Side-chain replacements in a minibinder against RPABC1

The site on Schizosaccharomyces pombe RPABC1, a subunit shared by RNA polymerases I, II and III, posed a problem of mixed chemistry. Exposed aliphatic side chains lay among histidines, acids and backbone polar groups, beside a helix bearing lysine and arginine. A binder covering such a surface has to compensate for the water it strips from the polar groups.

Target sequence: MSAEEKNIVRVFRAWKTAHQLVHDRGYGVSQAELDLTLDQFKAMHCGMGRNLDRTTLSFYAKPSNDSNKGTIYIEFAKEPSVGIKEMRTFVHTLGDHNHKTGILIYANSMTPSAAKIIATVTGQFTIETFQESDLIVNITHHELVPKHILLSPDEKKELLDRYKLRETQLPRIQLADPVARYLGLKRGEVVKIVRRSETSGRYNSYRICA

Starting 75-residue minibinder: DEWEELRKKIKEILEFFKTTHPEIDTDLFFKYAAEIDNAEGLRLWYEKLKEKFKNDPKALSLAKFIFEELGEVYQ

Co-folded model of the target and the binder:
């Protein structure tokens, strides 16, 4: 396989994982999008020269239900390394199209200066970043990875009241944890982890994002 | 080097499962992964794990997942 063909496969897999991620976060993604084949991806995103056209990879989705969480926008960076200019352009796109959450996926690297811009706009947007290599395998779809269900603020409060717990008594899940990143968890959010045991059948545990 | 990237990705996956499934001997997965430097090396890695863990369904499931998912990217 040529270097460009290998790159197309890697980007296709990251693109597919990004659609699964958006779907698993409760946004509308069609089954056709989730089931897109490599050949269909090439037909849509590779030009006559068989080179991947990264400008066609971006997409957005609305929540599947009548939630007030707004739209999510996913962009594959045109440049392998993301600097201040690329990040500011991404932020402007979020504002111009009124997207509440943005995910910027980059091939190689992001400069510290570009990453600092995210903090300056945290009150206006939720901005997440992934390297493409983070998305070539969807680890959350392995059978050994239990389902993680994000609790609402009310569900979190009920949990703590029910078990007479303070937040400080919950086991942690780190922000950098692959599942936490996949779900877009923020500090202080609680996930219910649904497991099966050979002896008791079903078993729930809880972790707070740190 | 794409095979260095593969070995790094295997390490990342194994670190996650080491934390979440300490019953799986992921250190052995990683020990054998050091020798992967081509597609045949990845296949041999998987064959070694299948033999070593033939009576450990969780370890076999993880080995199969890593082999199949990364094999599609790097083969």
């Amino acid at each position: 396989m040529s270097a460009e063909e290998k790159n197309i496969v890697r980007v296709f897999r990251a693109w597919k994982t990004a659609h699964q991620l958006v779907h698993d976060r409760g946004y509308g993604v069609s089954q056709a999008e989730l089931d897109l084949t490599l050949d269909q991806f090439k037909a849509m995103h590779c030009g006559m020269g068989r080179n991947l056209d990264r400008t066609t990879l971006s997409f957005y989705a609305k929540p599947s239900n009548d939630s007030n969480k707004g739209t999510i926008y996913i962009e594959f960076a045109k440049e392998p390394s993301v600097g201040i200019k690329e990040m500011r352009t991404f932020v402007h796109t979020l504002g111009d199209h009124n997207h509440k959450t943005g995910i910027l996926i980059y091939a190689n690297s992001m400069t510290p200066s570009a990453a600092k811009i995210i903090a300056t706009v945290t009150g206006q947007f939720t901005i997440e970043t992934f390297q493409e290599s983070d998305l070539i395998v969807n680890i959350t779809h392995h059978e050994l990875v239990p389902k993680h269900i994000l609790l609402s603020p009310d569900e979190k409060k009920e949990l703590l009241d029910r078990y007479k717990l303070r937040e400080t008594q919950l086991p942690r899940i780190q922000l950098a944890d692959p599942v936490a990143r996949y779900l877009g968890l923020k500090r202080g959010e609680v996930v219910k982890i649904v497991r099966r045991s050979e002896t008791s059948g079903r078993y729930n545990s809880y972790r707070i994002c740190a | 080097d794409e095979w260095e990237e593969l070995r790094k990705k295997i390490k990342e996956i194994l670190e996650f499962f080491k934390t979440t499934h300490p019953e799986i001997d992921t250190d052995l997965f990683f020990k054998y992964a050091a020798e992967i430097d081509n597609a045949e090396g990845l296949r041999l890695w998987y064959e070694k794990l299948k033999e070593k863990f033939k009576n450990d369904p969780k370890a076999l499931s993880l080995a199969k997942f890593i082999f199949e998912e990364l094999g599609e990217v790097y083969q």

Nothing was measured experimentally; all structures and binding effects were computational predictions. Each trial altered the incumbent, the best design up to that point, and was compared with it. Replacements were carried forward only where stated.

Trial 1, F65Q in binder helix 4, scored far below the incumbent. The phenylalanine had rested against target V137, I139 and H142. Glutamine touched only H142, and its new hydrogen bond there apparently could not make up for uncovering the aliphatic side chains.

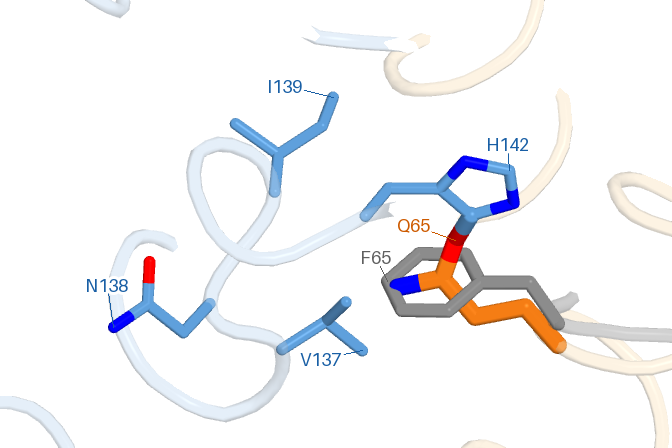
Binder F65Q, with the old side chain in gray, the new one in orange, and target V137, N138, I139 and H142 in blue. Each close-up shows one of several predicted models, with close polar atoms joined by dashes; the text counts only contacts that most of the models share.

In trial 2, K9R in helix 1 scored far below the incumbent. Arginine preserved the lysine's hydrogen bond to the backbone of target S133 but lost its contact with target I136. That nonpolar contact probably mattered, since new packing of binder I13 and L70 against target V137 did not rescue the design.

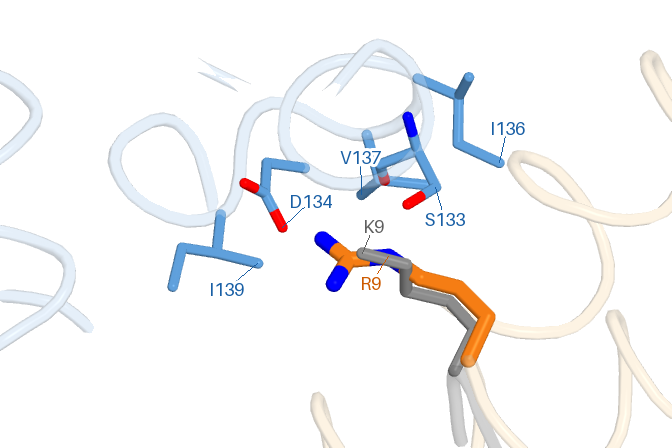
Binder K9R with target S133, D134, I136, V137 and I139.

S61K in helix 4, tested in trial 3, scored slightly below the incumbent. Serine had hydrogen-bonded to target H142 and E143, whereas lysine lay along E143 and formed a salt bridge with it. The ion pair may have repaid most, but not all, of the lost hydrogen bonding.

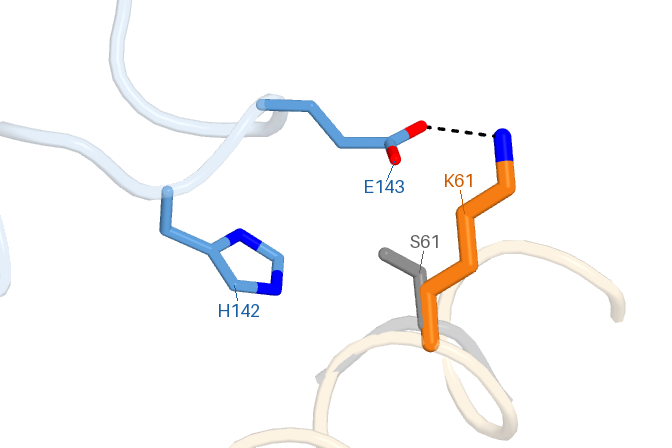
Binder S61K beside target H142 and E143.

Trial 4 combined E2T+L62S, in helices 1 and 4, and scored far below the incumbent. Binder E2 had formed a salt bridge with target K6, while binder L62 had only grazed target H142. The variant could not be placed reliably on the target, so its contacts offered no explanation and neither replacement could be singled out.

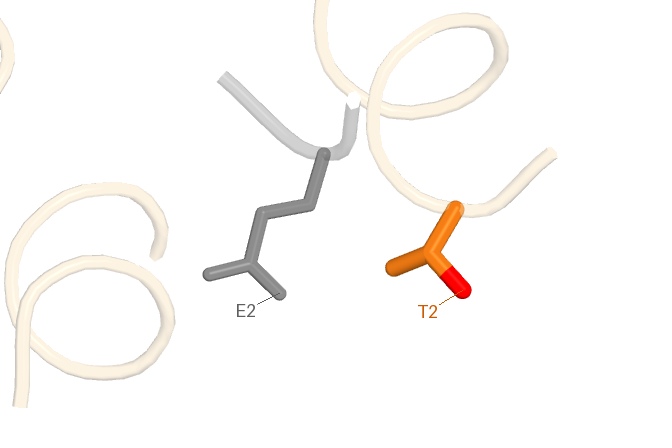
Binder E2T, with the old binder laid onto the new pose.

Trial 5 introduced H21I+F65I+E69R, which scored far below the incumbent. Binder loop residue H21 had touched target L144 and hydrogen-bonded to its backbone. In helix 4, F65 had covered target V137, I139 and H142, and E69 had paired with target R13. No dependable complex emerged for the variant. Repulsion between the arginines and loss of the aromatic ring were plausible but unseparated causes.

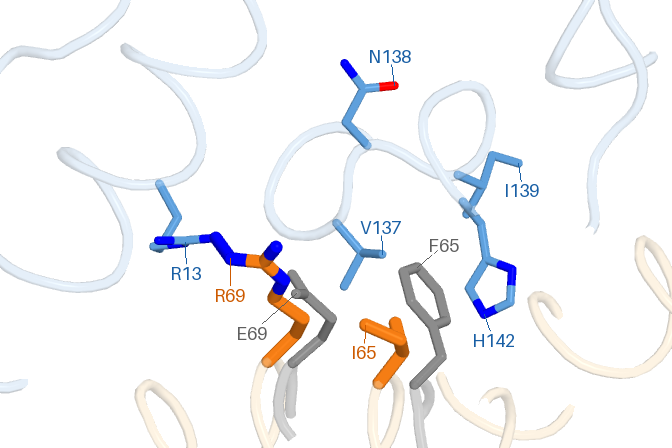
Binder E69R+F65I with target R13, V137, N138, I139 and H142.

With K9E+H21N+F65W, trial 6 scored below the incumbent. Binder E9 formed a salt bridge with target R10 but gave up target I136 and the backbone hydrogen bond to S133. Binder N21 still touched target L144 without bonding to its backbone. Tryptophan retained all the partners of F65, which suggested, without proving, that the cost arose at the other positions.

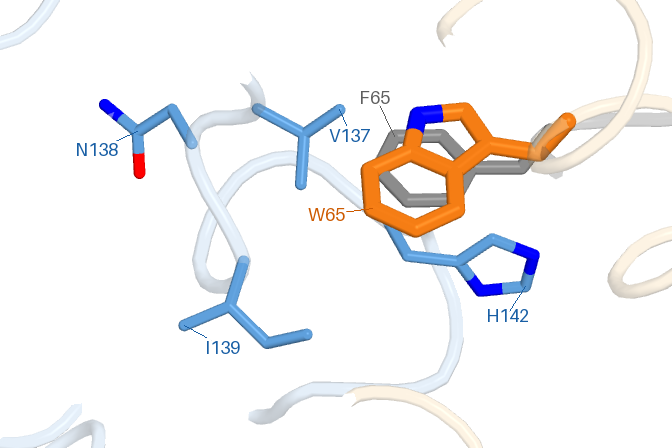
Binder F65W with target V137, N138, I139 and H142.

Trial 7, F16Y+T19R in helix 1, scored above the incumbent, and both replacements were carried forward. Threonine had made no lasting target contact, whereas the longer, cationic arginine reached target D177 in a salt bridge. Tyrosine kept the ring against target I139, P178 and V179, though not V145. Binder I13 and L62 also gained contacts with target V137 and H142, respectively. The salt bridge was a plausible contributor, but its effect was not isolated.

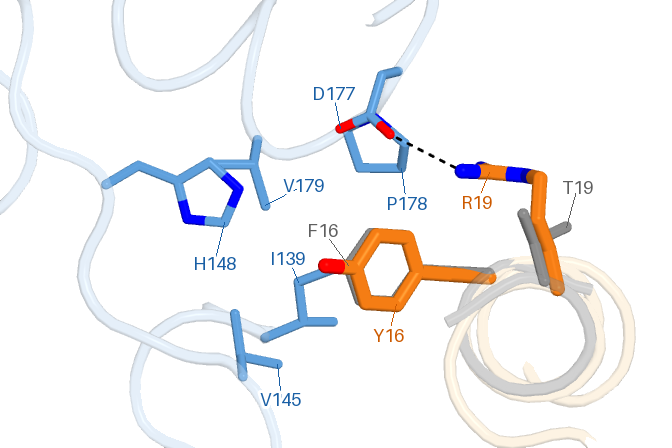
Binder F16Y+T19R with target I139, V145, H148, D177, P178 and V179.

The helix 1 pair E5Q+I13Y scored below the incumbent in trial 8. Neutral glutamine lost the salt bridge between binder E5 and target R10, and tyrosine met target I139 where isoleucine had met V137. Binder K9 also left target I136 for new contacts with S133 and D134. Either the missing charge or the added bulk could have been responsible.

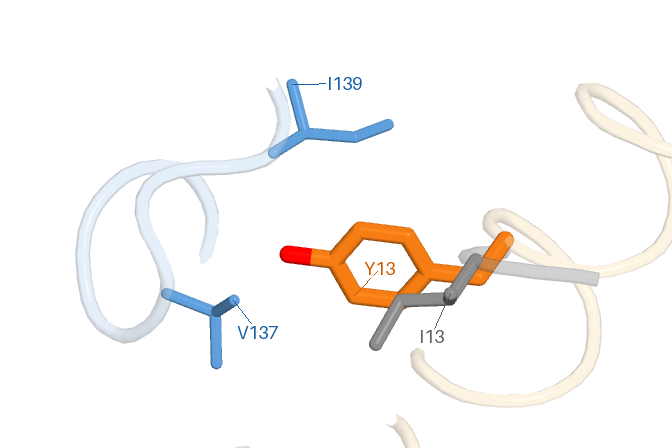
Binder I13Y beside target V137 and I139.

Trial 9, K9I+Y16F+F65Y, scored about level with the incumbent. Isoleucine packed against target S133 and I136 without the lysine's hydrogen bond, and binder F16 regained target V145. Binder Y65 exchanged contact with target I139 for a hydrogen bond to the backbone of target N138, while binder S61 lost its bonds to target H142. Gains and losses may have cancelled.

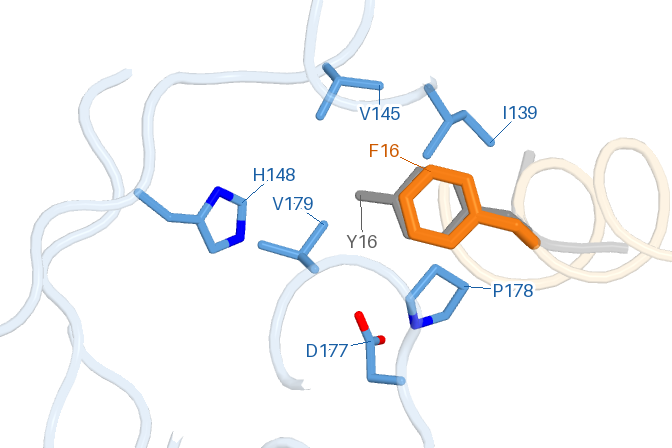
Binder Y16F with target I139, V145, H148, D177, P178 and V179.

K9I alone, in trial 10, scored above the incumbent and was retained. The backbone hydrogen bond to target S133 gave way to packing against that residue, and contact with target I136 survived. Binder E5 also settled against target R10 and S133, and binder K8 hydrogen-bonded to target Q131. A compact, branched side chain seemed to seat helix 1 better. By comparison, Y16F+F65Y had apparently offset this benefit in trial 9.

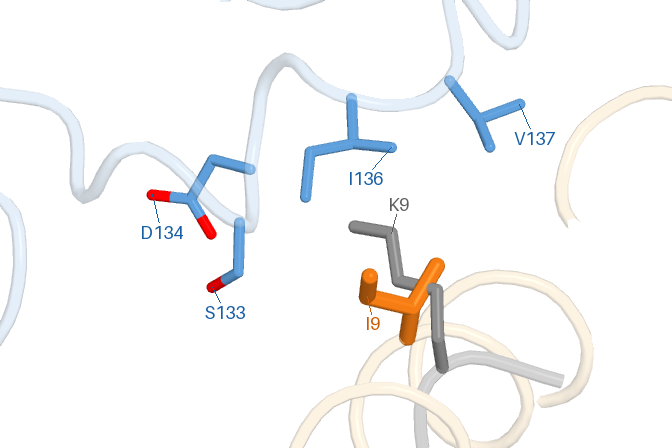
Binder K9I with target S133, D134, I136 and V137.

In trial 11, Y16F+A39P scored about the same as the incumbent. Tyrosine, which by then touched target V145 as well as I139, P178 and V179, passed all these partners to phenylalanine, which added target D177. Binder position 39, in helix 3, had no stable target contact in either form. The ring at position 16 therefore appeared to matter more than its hydroxyl.

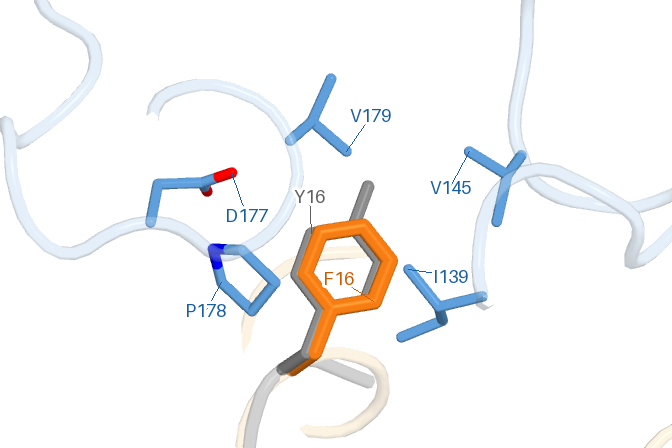
Binder Y16F with target I139, V145, D177, P178 and V179.

Trial 12 tested I9L+L44E and scored below the incumbent. Leucine kept target S133 but missed I136, perhaps because it branches farther from the backbone than isoleucine, and binder K8 lost its hydrogen bonds to target Q131 and S133. Position 44 in helix 3 made no steady contact before or after, although a charge there might have disturbed the binder's own fold.

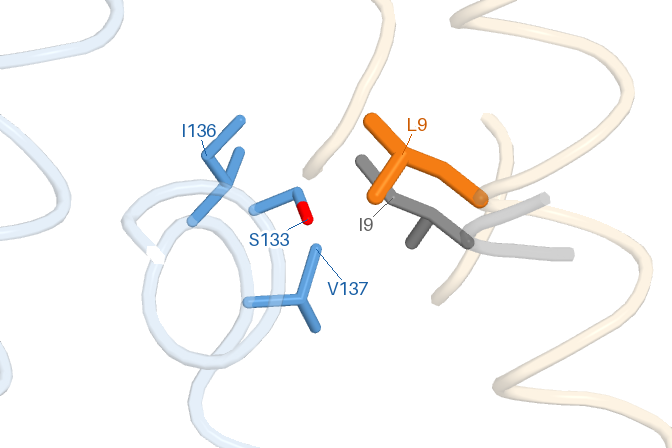
Binder I9L with target S133, I136 and V137.

E12N in helix 1 left the score essentially unchanged in trial 13. The glutamate had sat near the like charge of target D134, which asparagine only brushed. Any relief of repulsion was probably small, or was balanced by the loss of the hydrogen bond from binder K8 to target S133.

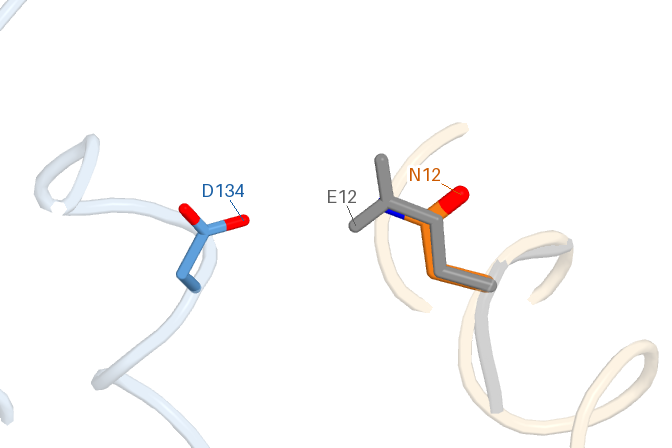
Binder E12N beside target D134.

Trial 14, E69L in helix 4, scored below the incumbent. Leucine maintained the packing against target V137 but could not replace the salt bridge to target R13, suggesting that this arginine needed a polar partner. Contacts made by binder E5, K8 and Y16 were also lost.

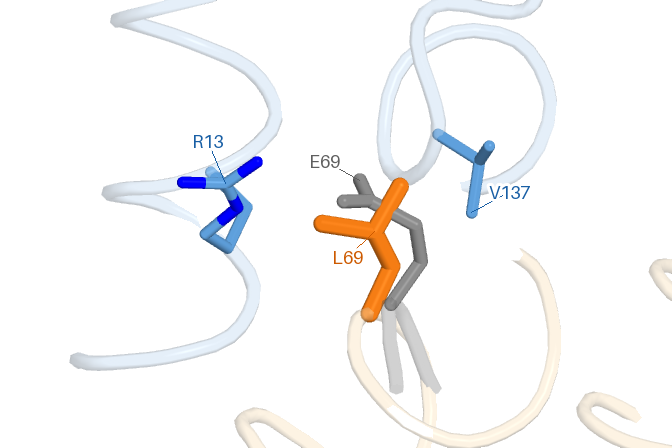
Binder E69L with target R13 and V137.

N38S+E69N+E72P scored slightly above the incumbent in trial 15, and all were carried forward. Binder N69 stayed against target V137 and replaced the salt bridge to target R13 with side-chain and backbone hydrogen bonds. At position 72, late in helix 4, proline gave up another salt bridge to R13 and only skimmed target M1 and V9. Binder loop position 38 had no persistent target contact in either form, and the backbone of binder Q75 gained a hydrogen bond to target K6. The small gain could not be assigned to any one replacement.

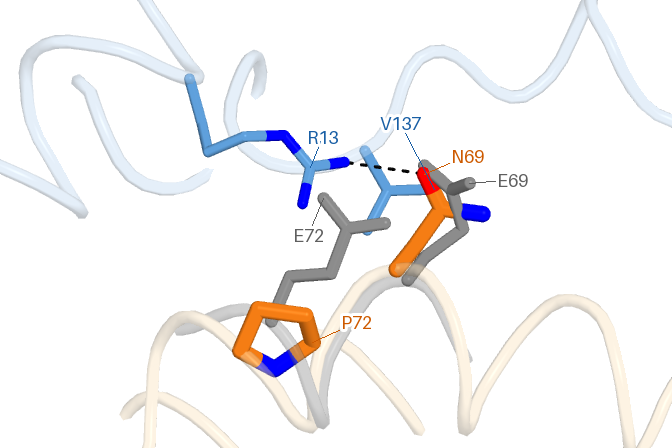
Binder E69N+E72P with target R13 and V137.

Trial 16, I9H, scored far below the incumbent. Histidine touched target S133 and hydrogen-bonded to its backbone but lost target I136, and the contacts that binder E5 and K8 had gained with isoleucine disappeared. As with arginine, a bond to S133 seemed a poor substitute for covering I136.

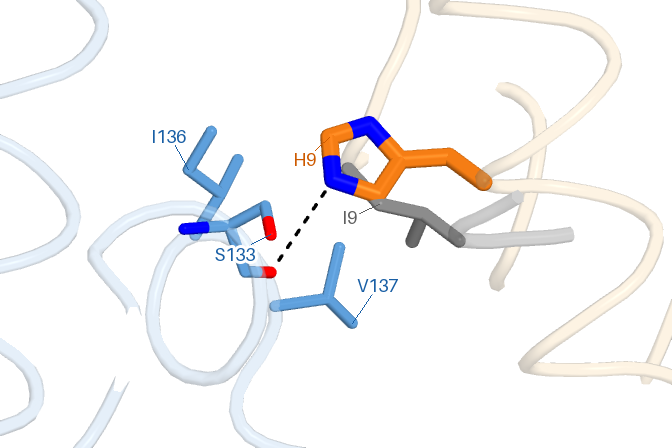
Binder I9H with target S133, I136 and V137.

The best design overall came from trial 15. It carried K9I+F16Y+T19R+N38S+E69N+E72P, scored far above the start and had a confidently predicted interface.

Final sequence: DEWEELRKIIKEILEYFKRTHPEIDTDLFFKYAAEIDSAEGLRLWYEKLKEKFKNDPKALSLAKFIFENLGPVYQ

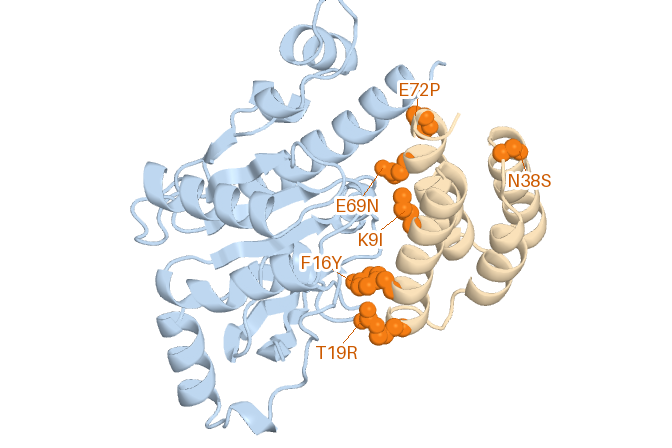
The final complex, with the target in pale blue, the binder in pale orange and side chains that differ from the start as orange spheres.

Taken together, the predictions favored aromatic coverage of the target's nonpolar loops by binder helices 1 and 4. Binder F65 lay over target V137, I139 and H142, binder F17 (never varied) over target I139, H142, L144 and V145, and tyrosine or phenylalanine at position 16 reached target P178 and V179. At binder position 9 they favored isoleucine against target I136, and every variant that lost this contact scored lower.

Around that core, the favored design supplied polar partners: binder E5 for target R10, R19 for target D177, H21 for the backbone of target L144, a small serine at position 61 for target H142 and E143, and asparagine at position 69 for target R13, a role glutamate also filled. The predictions disfavored arginine or histidine at position 9, glutamine in place of the ring at position 65, and leucine at position 69. New hydrogen bonds that came at the expense of nonpolar packing were generally a trade to avoid.